The target is dihydroneopterin aldolase from Gammaproteobacteria.

Target sequence: MAEPRSYHCGSAKMAHDGTPGGEPVNNAGRITVSRLEIDTIVGAYARERKVLQTIYLDLDIDYDFGPPAASDDLTAAVDYHHLSNQLTRYIQDQQFELLETLTVSSSAFLLEHYPSIRGLTITVHKPSALGSAEQVSASFSQSAT

Starting antibody Fv, numbered sequentially along each chain: VH: DVQLQESGPSLVKPSQTLSLTCSVTGDSISGRVWSWIRKFPGNRLEYMGYVLGEGFALYNPSLKSRISITRDTSKNQYYLDLNSVTTEDTATYYCANNPLEYWGQGTLVTVSA VL: DIVLTQSPATLSVTPGNSVSLSCRASQSVTEFLHWYQQKSHESPRLLIKYISELNSGIPSRFSGSGSGTDFTLSINSVETEDFGMYFCQQGFFFPKTFGGGTKLEIK

Folding the sequences together gives this model.
Amino acid sequence: MAEPRSYHCGSAKMAHDGTPGGEPVNNAGRITVSRLEIDTIVGAYARERKVLQTIYLDLDIDYDFGPPAASDDLTAAVDYHHLSNQLTRYIQDQQFELLETLTVSSSAFLLEHYPSIRGLTITVHKPSALGSAEQVSASFSQSAT
Amino acid sequence: DVQLQESGPSLVKPSQTLSLTCSVTGDSISGRVWSWIRKFPGNRLEYMGYVLGEGFALYNPSLKSRISITRDTSKNQYYLDLNSVTTEDTATYYCANNPLEYWGQGTLVTVSA
Amino acid sequence: DIVLTQSPATLSVTPGNSVSLSCRASQSVTEFLHWYQQKSHESPRLLIKYISELNSGIPSRFSGSGSGTDFTLSINSVETEDFGMYFCQQGFFFPKTFGGGTKLEIK
């Protein structure tokens, strides 16, 4: 009766929970990966090119929760375990000099390989970047709208 | 679904700037990654770089500071500028999305005096 | 840059027979290895993504295998429409790089 041709998404399955900014995406959800720890070569100074440093990433990943919530099937979701492992290896192998390049390139990498992502914020924290500060951070956000 | 179409001149003189447009239909360029690739005579493909829908770009180091990739979200277009061209820049130029699934039809650009 | 070495450069085959095309990477590209077909005067067509995932609309006679640095595209029972150039492409390291190609031609 209230079946396939009459109601696609948008009427009974709206699960928007107040994402700031532009127009909401139907069934929009957010996965947060907090303080992803990565040991890597990073930095522009010669000393930094030879010594591993620990950096920390915060990821906010926005995508439509409708398909994974309907099926409870990982193949319908953004697999945050796979994503975190691939991003870690990506950053370790690129050996970025600038945090700006790290955040932008990491964003492009994730958007390319996880096409269901509709919005993404990557923040990198580099605790030993400046002796007079606890850490230096760079943040980059991208959304589909 | 997503369609891409290159446009621009087919002949450019050495030392000039090669400028191409990619028009995208079927999806918004915002929040996505958009690429330029070229194919030289002899079937060698070279990835030139990308632009994010938010305007940030990353370029193949082989092109040094000669390349610029930009976009205009209001027109749903993105652009390639390649400065100081030589005959070695003669190639078929493609625009494509990432992960390089949808390609434009390609445009041959000849660099000749 | 990551070098992808494809072999053979040219492969002659009679339609109906099966073939394998090789791609070797200069270092591990993990699972980010893709295969393209390009016929004369056409744009590249994505066949296989992430080593072995068949792209939408691609015939099941195409398959991919391998890991790390050593990858294979297989075509079971080659059809006349399959003749053309084949490229592998890695997407793990920037810049993305392509192999030199294998030309598949009628024997």
């Amino acid at each position: 009766m209230a079946e396939p041709r009459s109601y696609h998404c948008g009427s009974a399955k709206m699960a928007h929970d107040g994402t700031p900014g532009g127009e909401p995406v139907n069934n929009a959800g957010r996965i947060t990966v907090s303080r992803l720890e990565i040991d890597t070569i990073v930095g522009a100074y010669a000393r930094e090119r030879k010594v591993l440093q620990t950096i920390y990433l915060d990821l906010d990943i926005d995508y439509d929760f409708g398909p994974p919530a309907a099926s409870d099937d990982l193949t319908a979701a953004v697999d945050y375990h796979h994503l975190s492992n691939q991003l870690t290896r990506y950053i370790q192998d690129q050996q970025f000099e600038l945090l700006e390049t790290l955040t932008v390139s990491s964003s492009a990498f994730l958007l390319e390989h996880y096409p269901s992502i509709r919005g993404l914020t990557i923040t990198v924290h580099k605790p030993s970047a400046l002796g007079s500060a606890e850490q230096v951070s760079a943040s980059f956000s991208q959304s589909a709208t | 679904d997503v369609q891409l179409q290159e446009s621009g001149p087919s002949l450019v003189k050495p030392s000039q700037t090669l400028s191409l447009t990619c028009s995208v239909t079927g999806d918004s360029i915002s929040g996505r990654v958009w690429s330029w690739i070229r194919k030289f005579p002899g079937n060698r493909l070279e990835y030139m770089g990308y632009v994010l829908g938010e305007g940030f770009a990353l370029y193949n180091p082989s092109l040094k500071s000669r390349i610029s990739i930009t976009r205009d979200t209001s027109k749903n277009q993105y652009y390639l500028d390649l400065n100081s061209v030589t005959t070695e820049d003669t190639a078929t130029y493609y625009c494509a999305n990432n992960p390089l699934e949808y390609w434009g039809q390609g445009t041959l650009v000849t660099v000749s005096a | 840059d990551i070098v992808l070495t494809q072999s053979p450069a040219t492969l002659s085959v009679t339609p109906g027979n099966s073939v394998s095309l090789s791609c070797r990477a200069s270092q591990s590209v993990t699972e980010f290895l893709h295969w393209y077909q390009q016929k004369s005067h056409e744009s590249p067509r994505l066949l296989i993504k992430y080593i072995s995932e068949l792209n939408s609309g691609i015939p099941s006679r195409f398959s991919g295998s391998g890991s790390g640095t050593d990858f294979t595209l297989s075509i079971n029972s080659v059809e006349t429409e399959d003749f053309g150039m084949y490229f592998c492409q890695q997407g793990f390291f920037f810049p993305k790089t392509f192999g030199g190609g294998t030309k598949l031609e009628i024997k």

All structures and binding effects here come from computation, and none has been measured.

The starting design is the first template. The first variant carries heavy-chain E54D, in CDR-H2, where the glutamate rests against target Q142. Relative to the template, E54D is predicted to make a poorer binder. The variant cannot be placed on the target with confidence. Aspartate keeps the charge but is a methylene shorter, so reach may matter in this pose. The template stays.

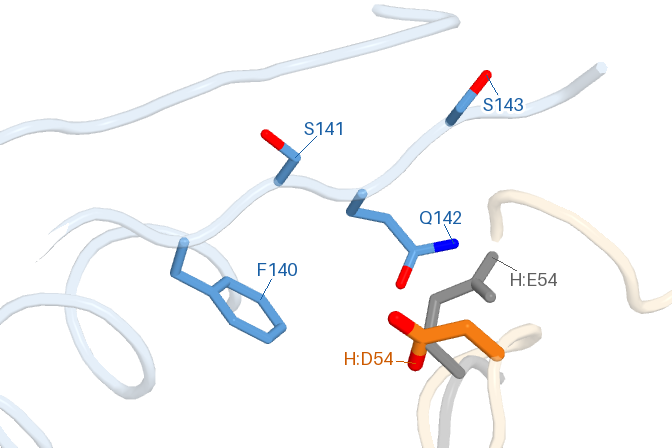
Heavy-chain E54D near target F140 to S143, with the old side chain gray, the new one orange and target residues blue. Here and below, any dashes link polar atoms that lie close in one sampled model; only those that persist from model to model count as bonds in the text.

Heavy-chain P99A replaces a CDR-H3 proline that touches target E112. With this substitution, the modelled interaction is reinforced. Alanine keeps the contact while the pose shifts: heavy-chain S30 meets target A144, the heavy-chain R32 backbone hydrogen-bonds to target Q142, and light-chain E31 forms a salt bridge with target R89. Removing the proline ring probably lets the loop settle differently. This variant becomes the template.

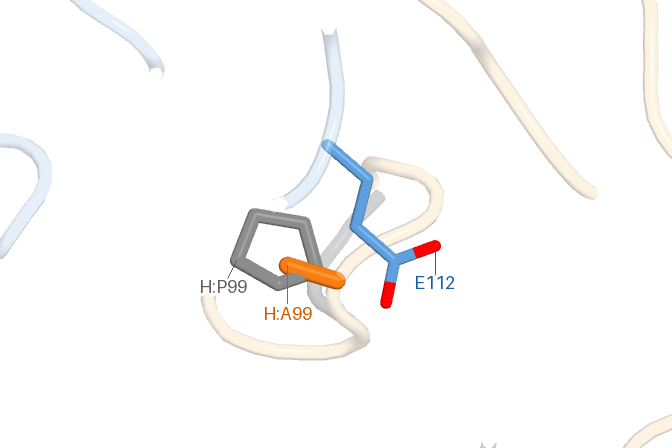
Heavy-chain P99A beside target E112.

Light-chain F93Y adds a hydroxyl to a CDR-L3 ring that lies against target D93 and Q94. Carrying F93Y, the binder is about unchanged in predicted binding. Tyrosine touches the same residues, and its hydroxyl apparently finds no useful partner. The template keeps phenylalanine.

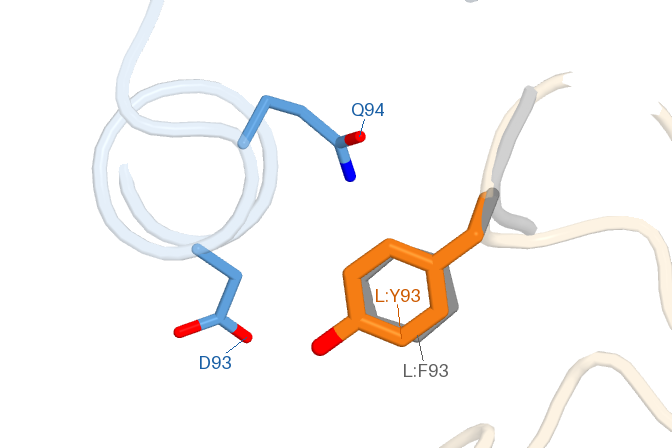
Light-chain F93Y with target D93 and Q94.

Heavy-chain N98Q lengthens a CDR-H3 amide that hydrogen-bonds to target E112. Per the model, N98Q probably lowers affinity. Glutamine still touches E112 but loses the hydrogen bond, suggesting that the shorter amide fits the geometry of this particular pose. Asparagine stays.

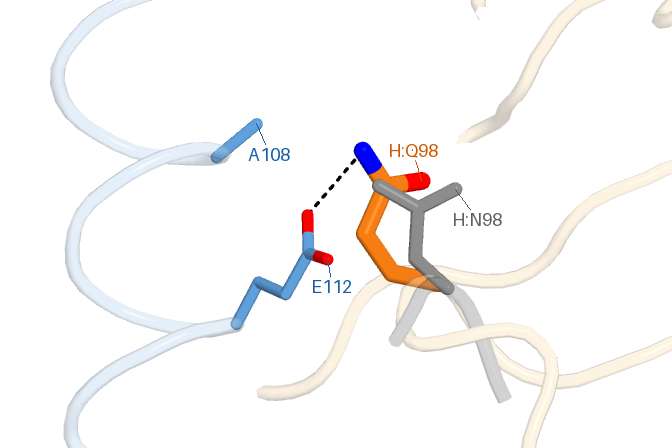
Heavy-chain N98Q near target A108 and E112.

Light-chain Y50R replaces a CDR-L2 tyrosine that both leans on target H113 and hydrogen-bonds to it. The computed effect on binding is unfavorable. Arginine only grazes H113, and heavy-chain L52 loses contact with target A108. A flexible, charged chain seems a poor stand-in for a ring that offers histidine both a flat surface and a hydroxyl. The substitution is dropped.

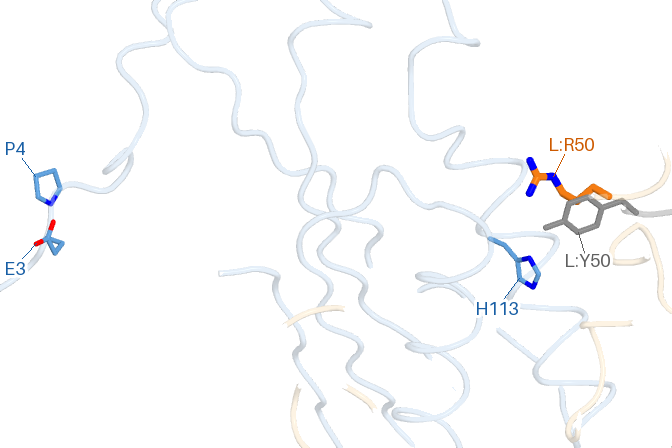
Light-chain Y50R with target E3, P4 and H113.

Heavy-chain L58Y enlarges a CDR-H2 residue that just brushes target S105. Relative to the template, L58Y is expected to make a far poorer binder. No reliable binding arrangement emerges. The long, rigid ring may not fit beside this target helix, and leucine is retained.

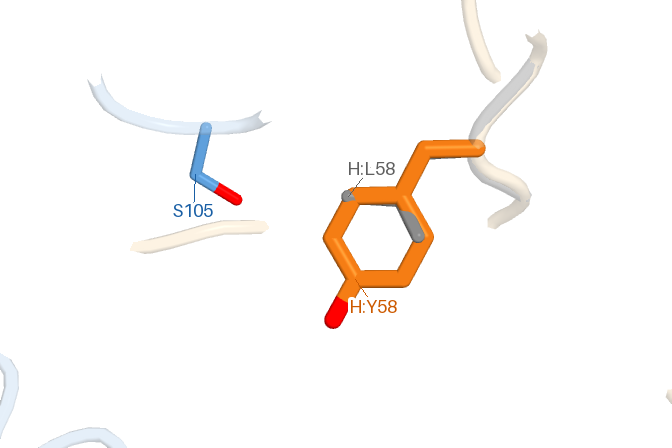
Heavy-chain L58Y near target S105, with the variant laid onto the template's pose.

Heavy-chain N98F puts an aromatic ring in place of the amide bonded to target E112. Due to N98F, the predicted interaction is severely undermined. The binder's position becomes uncertain. Phenylalanine cannot donate a hydrogen bond and would bring nonpolar bulk next to a carboxylate, either of which could contribute. The template is unchanged.

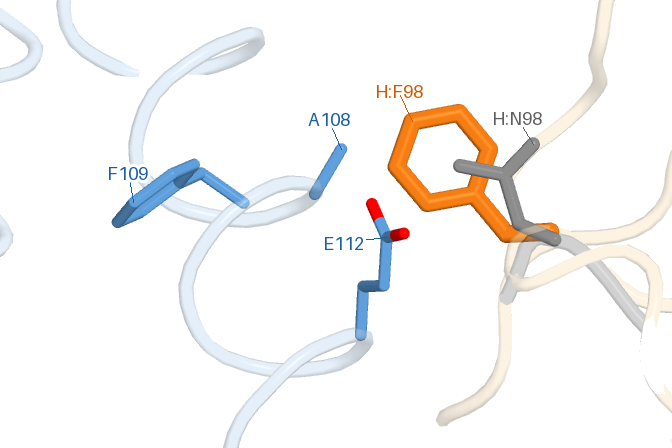
Heavy-chain N98F with target A108, F109 and E112.

Light-chain F93M exchanges the ring against target D93 and Q94 for a flexible, unbranched chain. Carrying F93M, the binder is greatly impaired in modelled binding. Methionine keeps those contacts, and new hydrogen bonds join the backbones of heavy-chain G31 and target S143, and light-chain E31 to target H82. However, heavy-chain S30, L52 and A99 lose touch with target A144, A108 and E112, respectively. These distant losses may matter, but the local contacts do not explain so large a drop. Methionine is set aside.

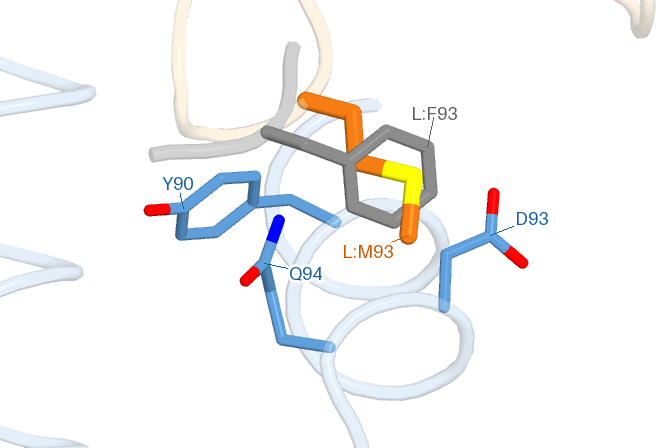
Light-chain F93M with target Y90, D93 and Q94.

Heavy-chain E101F alters a CDR-H3 glutamate that has no lasting contact with the target. Per the model, E101F probably weakens binding. Phenylalanine makes no lasting contact either, so the interface offers no explanation, though an effect on the loop's shape is possible. Glutamate stays.

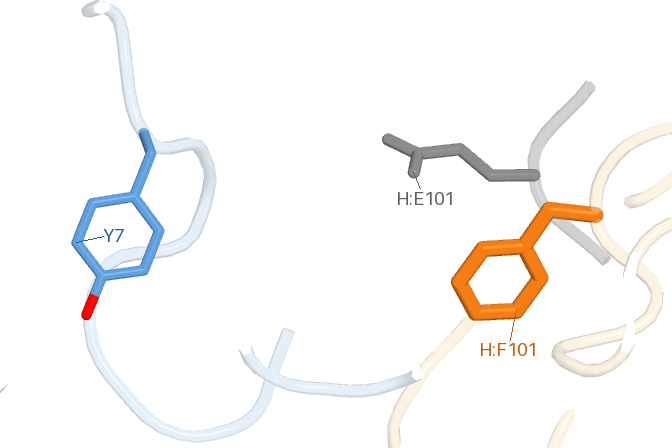
Heavy-chain E101F, shown with target Y7.

Light-chain K96S replaces the CDR-L3 lysine that forms a salt bridge with target E112. Its predicted effect is strongly unfavorable. The model no longer settles on a trustworthy pose. Serine has neither the charge nor the reach of lysine, which suggests that this ion pair anchors the complex. The template keeps lysine.

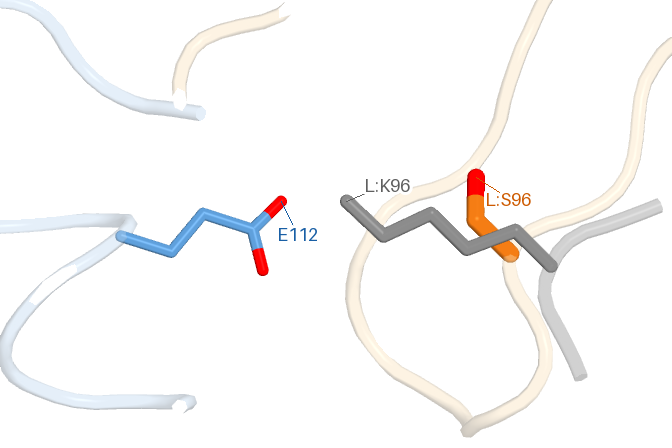
Light-chain K96S with target E112.

Light-chain F93L puts a branched aliphatic side chain where the ring meets target D93 and Q94. Relative to the template, F93L is predicted to make a better binder. Leucine keeps both contacts and also reaches target Y90. The pose shifts: heavy-chain N98 now rests against target E112, light-chain E31 hydrogen-bonds to target H82, and the light-chain G91 backbone bonds to target H113.

On the heavy chain, S30 leaves target A144, and R32 gives up its backbone bond to target Q142 but also escapes the like charge of target R118. Since methionine fares badly and tyrosine is neutral, leucine's compact shape probably matters more than hydrophobicity alone. This variant becomes the template.

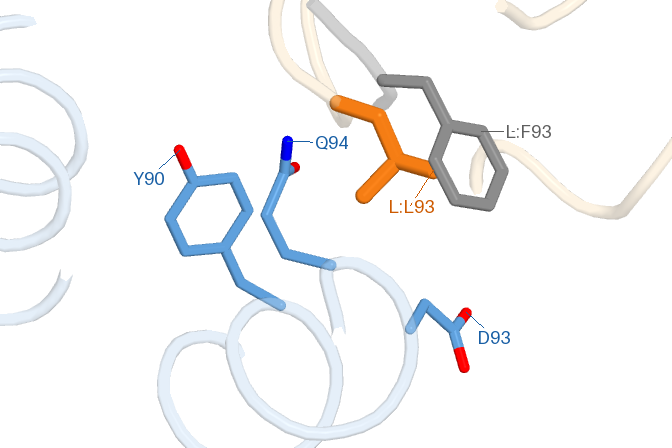
Light-chain F93L with target Y90, D93 and Q94.

Light-chain E31I replaces a CDR-L1 glutamate that now hydrogen-bonds to target H82 and Q86. With E31I, the computed interaction is badly undermined. The variant has no dependable placement on the target. Isoleucine cannot accept hydrogen bonds and would likely leave this polar patch without a partner. Glutamate is retained.

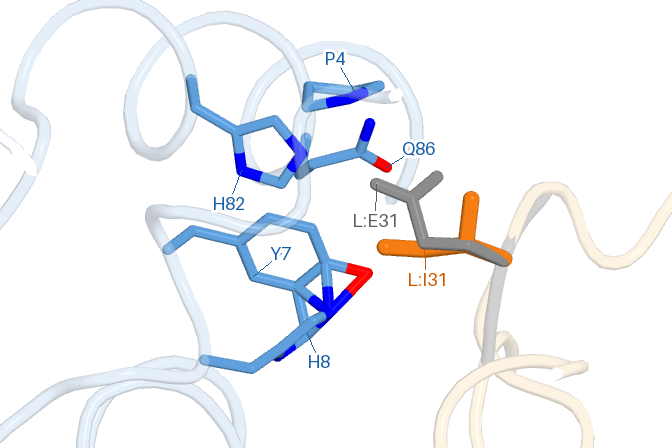
Light-chain E31I near target H82 and Q86, with the variant laid onto the template's pose.

Light-chain G91A adds a methyl group to the CDR-L3 residue whose backbone hydrogen-bonds to target H113. Carrying G91A, the binder is improved in predicted binding. The bond persists and no contact is added, while heavy-chain E54 parts from target Q142, a contact that seems dispensable in this pose. Alanine restricts the backbone more than glycine does and may hold the loop in its binding shape. The substitution is carried forward.

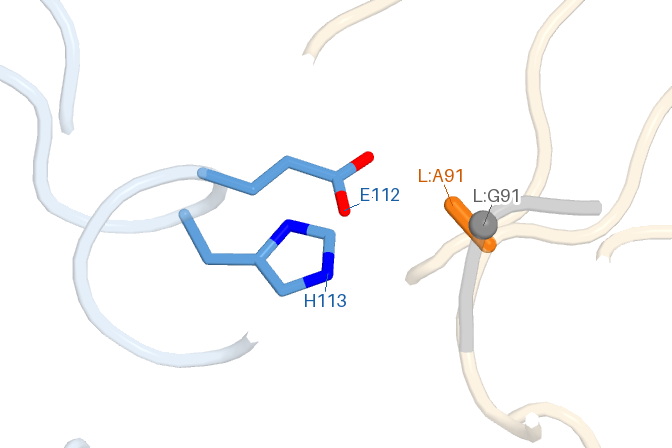
Light-chain G91A beside target E112 and H113.

Heavy-chain L58I moves the branch point of a leucine that now only skims target T101 and S105. Per the model, L58I probably leaves affinity about the same. Isoleucine sits against target V104 and S105, but the closer contact brings no clear benefit. Together with the tyrosine result, this suggests room for a medium aliphatic side chain but not a large ring. The template keeps leucine.

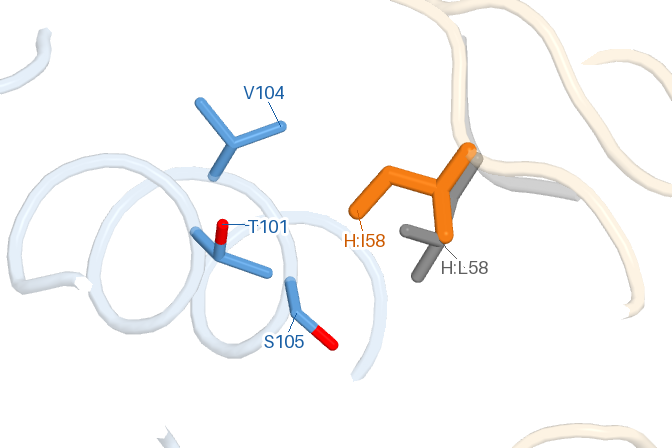
Heavy-chain L58I with target T101, V104 and S105.

Heavy-chain G55V changes a CDR-H2 glycine that makes no sustained contact with the target. The modelled effect on binding is favorable. Valine also stays clear of the target, so direct contacts do not account for the gain. It may stiffen the loop that presents heavy-chain L52 and F56. This variant becomes the template.

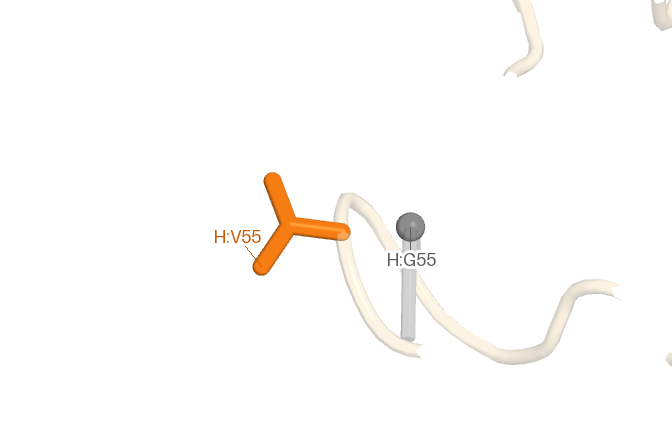
Heavy-chain G55V, with the earlier binder laid onto the new pose and no target residue near enough to draw.

Heavy-chain N98Q returns on the current template, where asparagine lies against target E112 without its earlier hydrogen bond. Relative to this template, N98Q is predicted to make a roughly equivalent binder. Glutamine keeps the E112 contact and hydrogen-bonds to the backbone of target A108. The substitution may cost less than before because there is no longer a bond to E112 to lose. Asparagine stays.

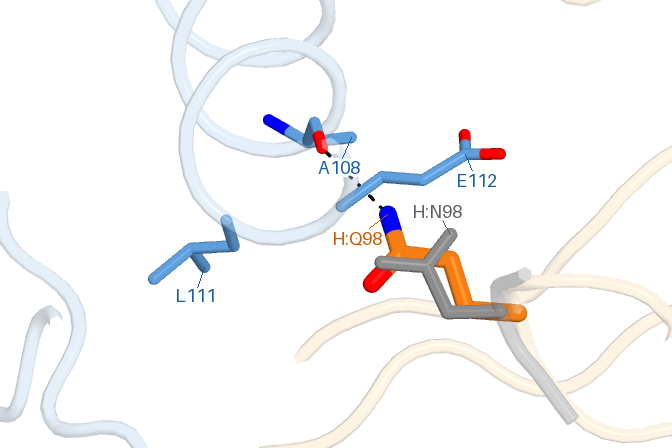
Heavy-chain N98Q with target A108, L111 and E112.

The best design overall carries heavy-chain G55V+P99A and light-chain G91A+F93L. It is predicted to bind far better than the starting design, and its interface is modelled with confidence.

Final sequence: VH: DVQLQESGPSLVKPSQTLSLTCSVTGDSISGRVWSWIRKFPGNRLEYMGYVLGEVFALYNPSLKSRISITRDTSKNQYYLDLNSVTTEDTATYYCANNALEYWGQGTLVTVSA VL: DIVLTQSPATLSVTPGNSVSLSCRASQSVTEFLHWYQQKSHESPRLLIKYISELNSGIPSRFSGSGSGTDFTLSINSVETEDFGMYFCQQAFLFPKTFGGGTKLEIK

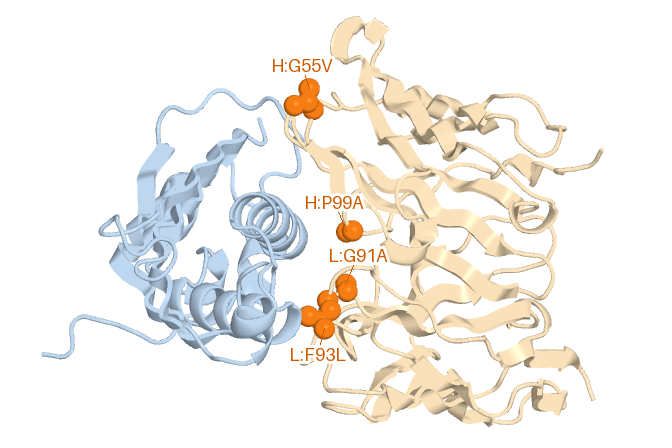
The final complex, with the target pale blue, the binder pale orange and the side chains that differ from the start as orange spheres.

On this target, the predictions favor precise polar partners for the helical face. Target E112 calls for the long, positive side chain of light-chain K96, with an amide alongside at heavy-chain 98. Target H113 suits the ring and hydroxyl of light-chain Y50 and a backbone bond from light-chain 91, where alanine outdoes glycine. Target H82 favors a hydrogen-bonding partner such as light-chain E31, and compact, branched leucine is the best residue tried at light-chain 93, against target Y90 and D93.

Nonpolar and aromatic side chains supply much of the remaining modelled interface, though these are untested by substitution. Light-chain F32 and F92 cover target F109 and its neighbors, heavy-chain V33 and Y50 meet target A108, and heavy-chain L52 and F56 lie on target F140. Replacing proline with alanine at heavy-chain 99 and glycine with valine at heavy-chain 55 is also favored, probably through loop shape.

The predictions argue against removing the partners of target E112, H113 and H82, against aromatic rings at heavy-chain 58, 98 and 101, and against methionine at light-chain 93. Shortening heavy-chain E54 is also disfavored, at least in the starting pose.